# Reading the interface between a minibinder and a DNA ligase

The target is an ATP-dependent DNA ligase from Streptomyces, possibly a single domain of it.

Target sequence: MKVRARTTAEAVIGAVTGARTSPSTLLLGRADASGRLRLIARTTPLPTAARRDLGTRVRPCDADHPWRGRRFSAGWGSRGELEFAPVHPDVVVEFLADTTVDDGRYRHPVRFLRVREDLTADQLPLLGA

Starting binder sequence: SEEDEEDREVIEIYLEAMRELLEELRQAKGKGAEKERREILKNIKELLGMIEDFIEEKEEEAQ

Here is the predicted structure of the unmutated complex.
């Protein structure tokens, strides 16, 4: 009998929707081979405990954040352009990775599981590796 | 099929997220919880938008 295993993956938080001090959803990123931070996923809306905790962890971004001024196309429940606040990409999270990936992005919203305090962003596999 | 299994996993993600938000809404009662209830309702509306997009995707695939 084959037991089906649920899979998880890791990413950095590149931006949030809602207030930075109490994020509604997370925009997750991973570096590609050129070192550029690519948007790979968006979480479903976070429960209150996670919003409170993540609000204490994410930091205002530097002026040179790679997503500052970027426009992300519609998707994941958004019509038109998604409004977001870039954050310093140094918080690693684990998320449920059971959905289809299209061109390096998860097609549907993912589930935030936990912060990975044991990991730094440079420890994550490069996109496409 | 693999497509049926993917749909089932996506549905489970939405069920789990909605269950959490509705439970928070149910517990956010009484005096002083108005701001909390408002924020939870906003998140539920955002999740409904995500579910609506998924439904539209499946309707298009069925036609």
């Amino acid at each position: 009998m084959k037991v089906r295993a649920r899979t998880t993956a890791e990413a950095v938080i590149g931006a949030v929707t809602g207030a930075r001090t109490s994020p509604s959803t997370l925009l997750l990123g991973r570096a590609d081979a050129s070192g550029r931070l690519r948007l790979i996923a968006r979480t479903t809306p976070l429960p209150t405990a996670a919003r409170r905790d993540l609000g204490t962890r994410v930091r205002p971004c530097d002026a040179d954040h790679p997503w500052r001024g970027r426009r992300f196309s519609a998707g994941w429940g958004s019509r038109g352009e998604l409004e977001f606040a870039p954050v310093h990409p140094d918080v690693v999270v684990e998320f449920l990775a059971d959905t289809t990936v299209d061109d390096g992005r998860y097609r549907h919203p993912v589930r935030f599981l936990r912060v990975r305090e044991d990991l730094t962003a440079d420890q994550l596999p490069l996109l496409g590796a | 099929s693999e497509e049926d299994e993917e749909d089932r996993e996506v549905i489970e993600i939405y069920l789990e997220a909605m269950r959490e938000l509705l439970e928070e809404l149910r517990q956010a009662k009484g005096k002083g919880a108005e701001k909390e209830r408002r924020e939870i309702l906003k998140n539920i509306k955002e999740l409904l938008g995500m579910i609506e997009d998924f439904i539209e995707e499946k309707e298009e695939e069925a036609q």

Every structure and binding outcome here is computed, and none is measured.

## Around target G77 and D98

Round 1 makes the replacement D53N in the binder's helix 2. Relative to the template (the best design so far, here the starting one), the predicted interaction is weaker. Both side chains rest against target G77 and hydrogen-bond to its backbone, so the local contacts do not explain the drop. Losing the negative charge may matter, as may the loss of binder E57's salt bridge to target R107. The template keeps D53.

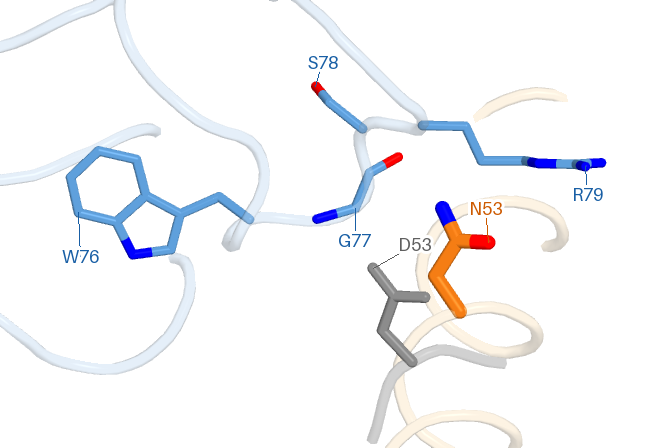
D53N beside target W76, G77, S78 and R79, with the old side chain gray, the new one orange and target residues blue. The close-ups each come from a single predicted structure, whose polar contacts are dashed; the text goes by what most predictions agree on, which may be fewer bonds.

Round 2 puts E9A/V10I into helix 1, giving a better predicted binder than the template. Binder E9 only grazes target R4, R6 and D98, whereas A9 settles against R6 and D98. Binder I10 keeps valine's contact with target H108, and binder E12 gains a salt bridge to target R6. Removing an acid near target D98 may ease repulsion, but neither replacement is tested alone. Both enter the template.

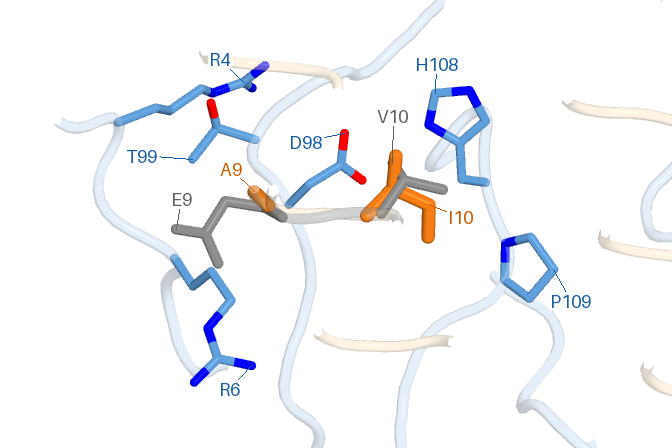
E9A/V10I near target R4, R6, D98 and H108.

Introduced in round 3, E16Y/E24L/E57Y is a large predicted setback for binding. Binder Y16 hydrogen-bonds to target R111 but gives up salt bridges to it and to target R6. Binder Y57 similarly trades its salt bridge with target R107 for a hydrogen bond and packing. Binder L24 still touches target P47 and T48, without glutamate's hydrogen bonds. These basic and polar sites probably prefer acids, and all three glutamates stay.

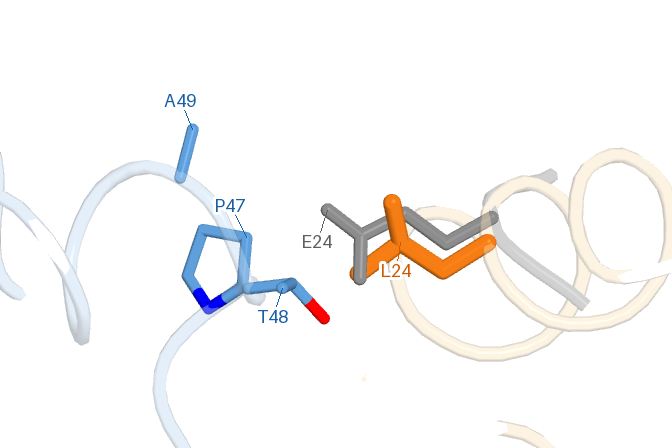
E24L beside target P47, T48 and A49.

In round 4, the predicted effect of E12Y/I40T/D53T on binding is negative. Binder Y12 lies against target R6 where E12 forms a salt bridge, and binder T53 touches target G77 without aspartate's backbone hydrogen bond. Binder position 40 only skims target T48 either way. The lost polar bonds are a plausible cause, and the template is unchanged.

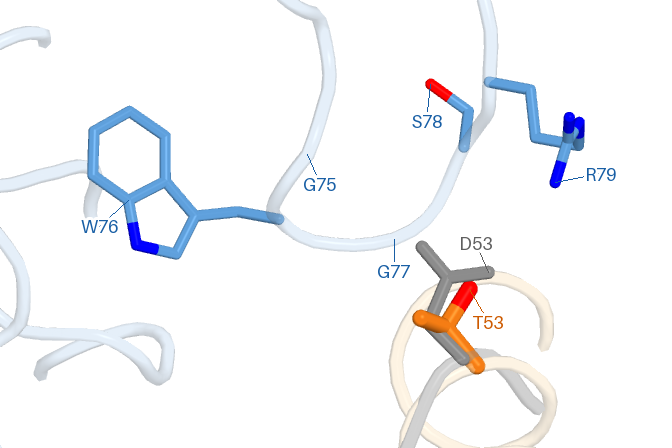
D53T beside the target stretch from G75 to R79.

Round 5 tries D53N again, now alongside A9 and I10 in the binder. Relative to this template too, the modelled interaction is weaker. The hydrogen bond to target G77 survives, while binder A9 leaves target D98 and binder M50 leaves target W76. Because these losses differ from those in round 1, the common factor may be a preference for aspartate's short, charged side chain. D53 stays.

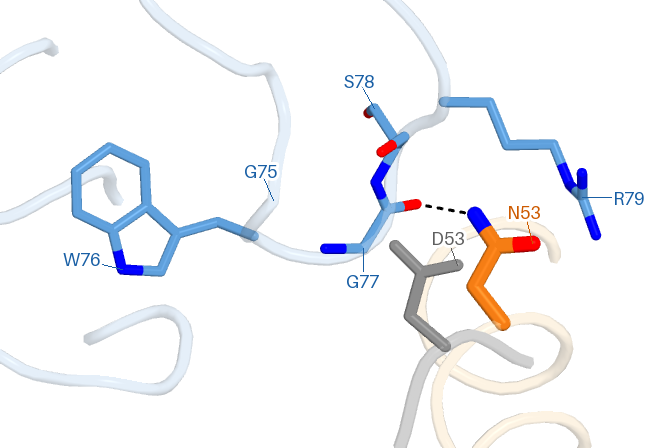
D53N with target G75, W76, G77, S78 and R79.

## The surface by target R42, H108 and P109

Round 6 puts I10K/M50I in the binder, which is predicted to bind far more poorly than the template. Binder K10 gains a salt bridge to target D98. In helix 2, however, M50 spreads across target R42, T44, P45, W76, G77 and P109, and I50 reaches only T44, W76 and P109. Flexible methionine may follow this surface better than branched isoleucine, though the lysine could share the blame. Neither is kept.

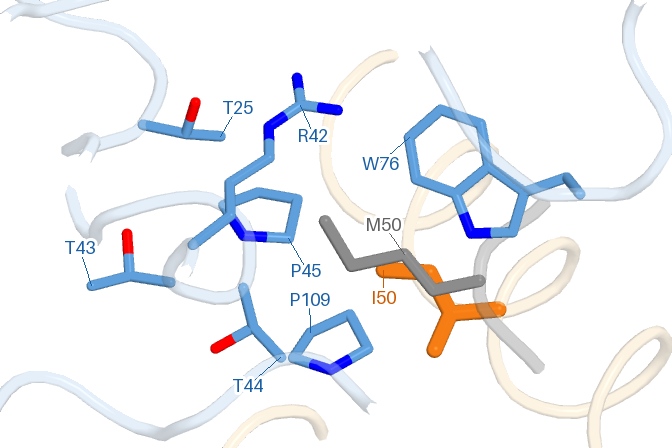
M50I among target R42, T44, P45, W76 and P109.

Introduced alone in round 7, E46Y is a large setback for predicted binding. Binder E46, in helix 2, forms a salt bridge with target R42 and a hydrogen bond with target S24. Tyrosine lies against target T25, R42 and P45 and hydrogen-bonds to R42, but loses the charge pairing and the S24 bond. Extra packing apparently cannot substitute for an acid facing this arginine, so E46 remains.

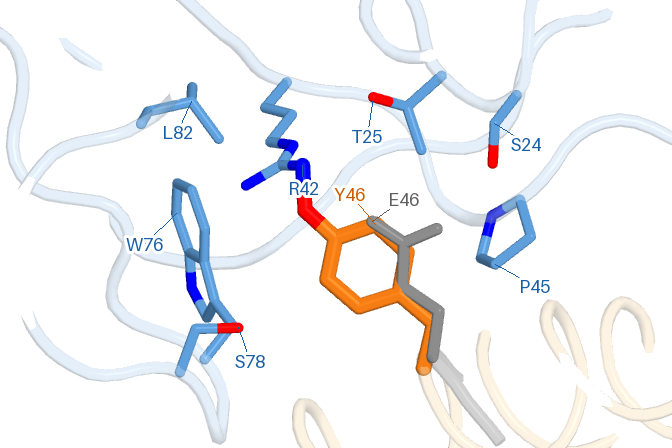
E46Y near target S24, T25, R42 and P45.

In round 8, the computed effect of I13F/E24F/D53E on binding is strongly negative. Binder I13 touches target L96 and A97, while F13 spreads over target R6, L96, D98, V110 and R111. Meanwhile binder A9 and E12 lose hold of target R6, which suggests crowding by the ring. Binder F24 also loses the hydrogen bonds to target T48, and binder E53 the one to target G77. Any of these could contribute, and the template stands.

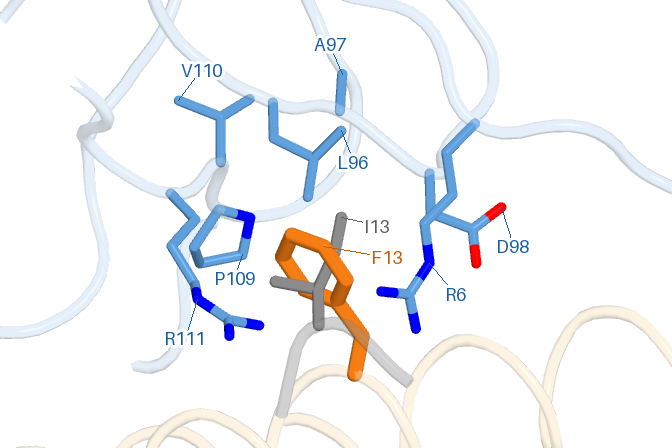
I13F among target R6, L96, A97, D98, V110 and R111.

Round 9 tests E2Q/E6T/I10Y at the start of helix 1. Relative to the template, it makes the predicted interaction much weaker. Binder position 2 has no lasting target contact before or after, and position 6 remains marginal near target T100. Binder Y10 keeps the contact with target H108 and adds target D98, while binder M50 slips off target W76. These modest changes do not explain so large a drop. The variant is set aside.

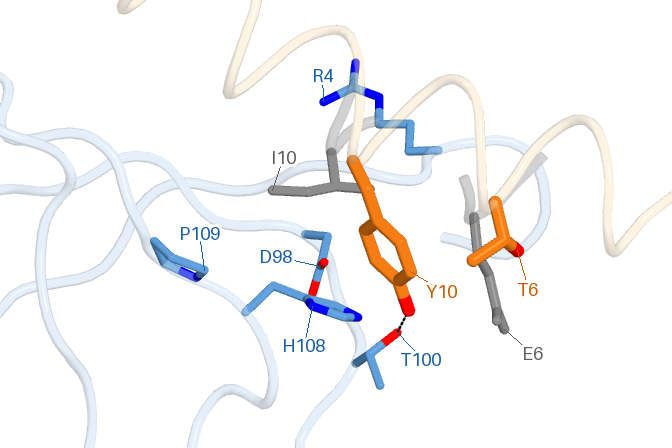
I10Y and E6T near target R4, D98, T100 and H108.

## Along target T44 to T48

Round 10 brings A17I/E24Q, and the expected result is a far poorer binder than the template. Binder I17 touches target T44, as alanine does. Binder Q24 keeps a hydrogen bond to the side chain of target T48, but loses the backbone bond and the packing against target P47 and T48. Binder A9, E12 and I13 lose contacts too, so extra bulk at 17 or a looser grip at 24 may shift helix 1. Neither replacement is carried forward.

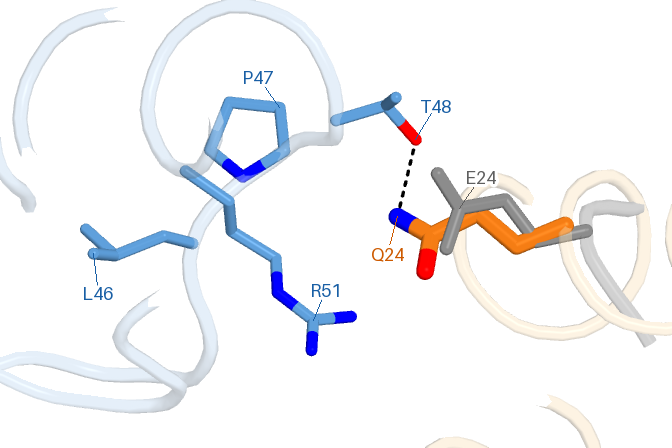
E24Q near target L46, P47, T48 and R51, with the old binder laid onto the new pose.

Introduced into helix 2 in round 11, N43S is a predicted improvement for binding. Binder N43 hydrogen-bonds to target S24 and rests on target P45, while serine only brushes target P45, L46 and R51. Binder E46 also loses its bond to target S24. The gains are on helix 1, where I13 reaches target D98, E20 meets target P47 and E24 bonds to the backbone of target A49. A smaller side chain may let the whole binder seat better. S43 joins the template.

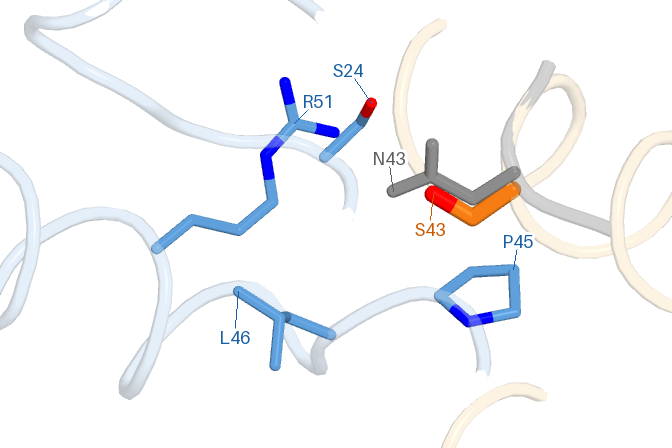
N43S beside target S24, P45, L46 and R51.

In round 12, the modelled effect of L21S/D53A on binding is strongly negative. Binder L21 lightly touches the target loop from P45 to P47, and serine makes no stable contact. Binder A53 still meets target G77, but its methyl group cannot accept the backbone hydrogen bond. Binder E39 also loses its salt bridge to target R51. Both lost hydrophobic bulk and the missing aspartate may count, and the template keeps L21 and D53.

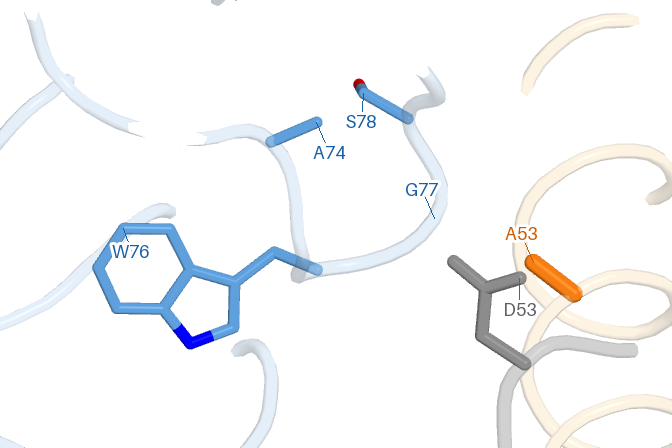
D53A beside target A74, W76, G77 and S78.

## Between target L96 and R111

Round 13 tries I13W/E20L/G49R, which makes the predicted interaction weaker relative to the template. Binder W13 covers a broad patch around target L96 and hydrogen-bonds to the backbone of target P109. Yet, as with phenylalanine, binder A9 and E12 lose target R6. Binder L20 gives up the salt bridge to target R111, and binder position 49 stays peripheral. The large ring may win contacts at its neighbors' expense, though its effect is not isolated. None of the three is kept.

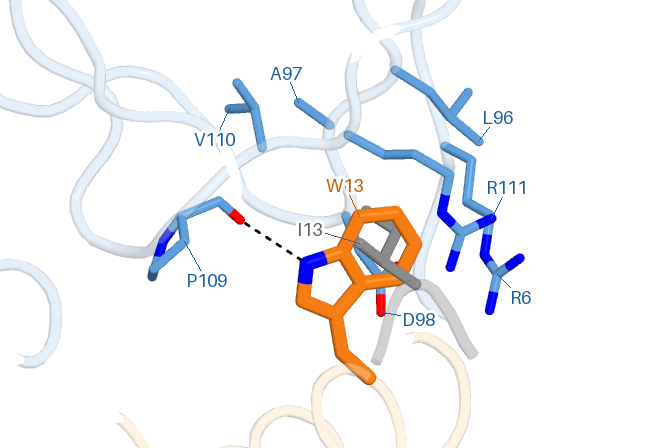
I13W among target R6, L96, D98, P109 and R111.

Round 14 places I13E alone in the binder, a poorer predicted binder than the template. Glutamate forms salt bridges with target R6 and R111 but abandons isoleucine's packing against target L96, A97 and D98. Binder A9 and E12 again lose target R6. The new acid may simply compete for arginines that already have partners, while leaving a hydrophobic spot uncovered. I13 stays.

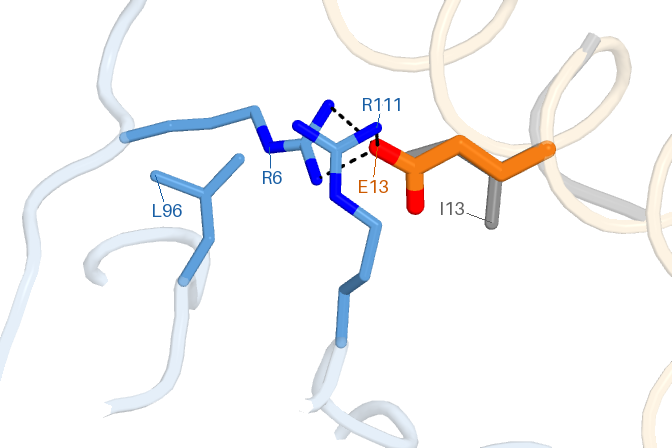
I13E with target R6, L96 and R111, the old binder laid onto the new pose.

## The rim at target P47 and R51

Introduced in round 15, E24R is a setback for computed binding. Binder E24 accepts hydrogen bonds from the backbone of target T48 and A49 at the start of a helix, where exposed amide groups generally welcome an acid. Arginine keeps a bond to the side chain of target T48, but loses the backbone bonds and brings positive charge close to target R51. Both changes probably hurt, and E24 is retained.

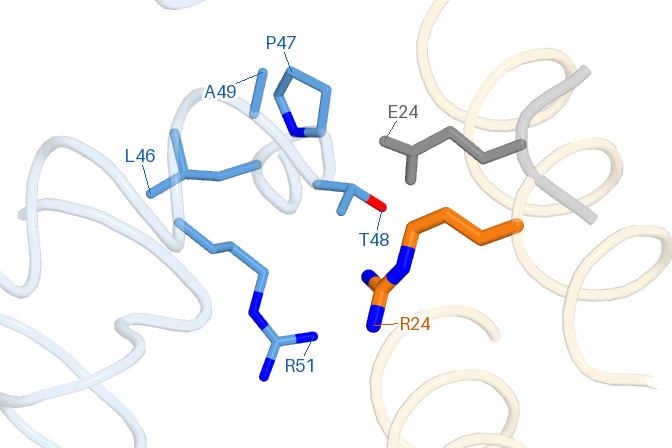
E24R beside target P47, T48, A49 and R51.

In round 16, the predicted effect of E6R/L21F/E36K on binding is positive. Binder F21 packs against target P45, L46 and P47, which leucine only grazes, and the binder's new R6 rests on target T100. Binder K36 keeps contact with target T48 but forfeits a salt bridge to target R52. Elsewhere, binder A17 parts from target T44 and binder D53 from target G77. Aromatic rings suit proline surfaces, so F21 is a plausible contributor, but the credit belongs to the set. All three enter the template.

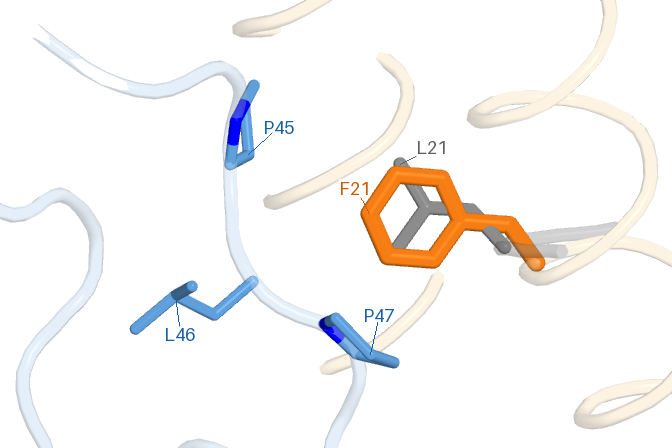
L21F against target P45, L46 and P47.

Round 17 tests E20V/E24H/E39R, and relative to the template the predicted interaction is much weaker. The variant cannot be placed reliably on the target, so its contacts are unknown. In the template, E20 pairs with target R111, E24 bonds to target T48 and A49, and E39 lies against target R51. Removing these acids and adding an arginine plausibly spoils the charge match. The template is unchanged.

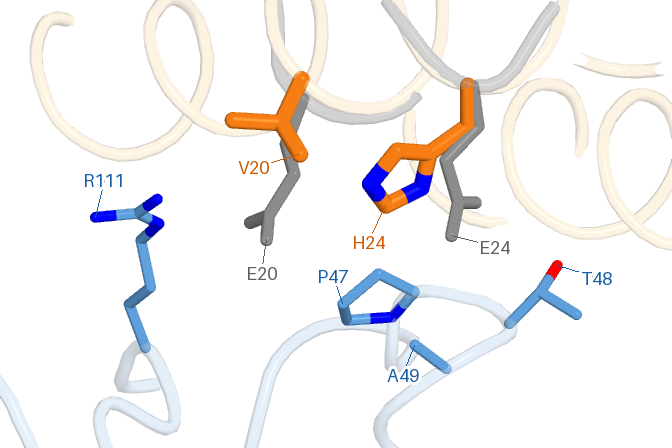
E24H and E20V near target P47, T48, A49 and R111, with the variant laid onto the earlier design's pose.

## What this target wants from a binder

The best design is the template from round 16, carrying E6R/E9A/V10I/L21F/E36K/N43S. It is predicted to bind far better than the start, and its interface is modelled with confidence.

Final binder sequence: SEEDERDRAIIEIYLEAMREFLEELRQAKGKGAEKKRREILKSIKELLGMIEDFIEEKEEEAQ

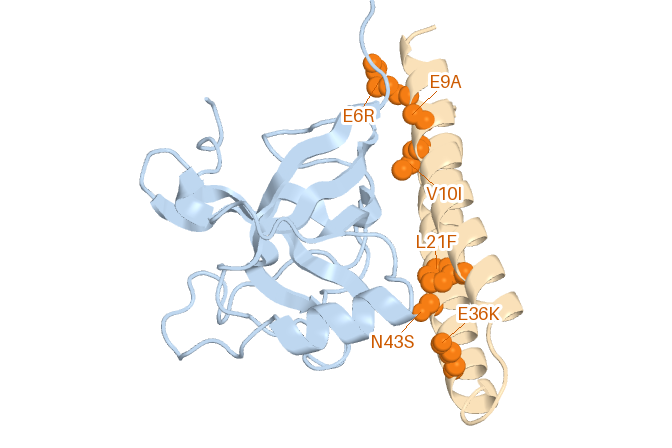
The whole final complex, with the target pale blue, the binder pale orange and side chains that differ from the start as orange spheres.

The predictions favor a hydrophobic center bordered by acids. In the center, binder I13 covers target L96 to D98, while binder Y14, L47 and the flexible M50 share the surface formed by target T44, P45 and P109. Binder I10 and F54 meet target H108, and binder F21 lies on the target loop from P45 to P47.

Around this center, the favored design has glutamates at binder positions 12, 16 and 20 for target R6 and R111, at 46 for target R42, and at 57 and 61 for target R107. Binder E24 caps the target helix beginning at T48. Single replacements support the binder's I13, E24, E46 and small S43, and also D53, although its contacts fade in the final design. The other preferences rest on grouped replacements or on contacts alone.

The predictions argue against trading these acids for neutral or positive side chains, or putting an acid at binder position 13. More tentatively, they disfavor large rings at 10 or 13 and isoleucine at 50. A side chain that gains contacts of its own can still lower predicted binding, so each replacement is best judged across the whole interface.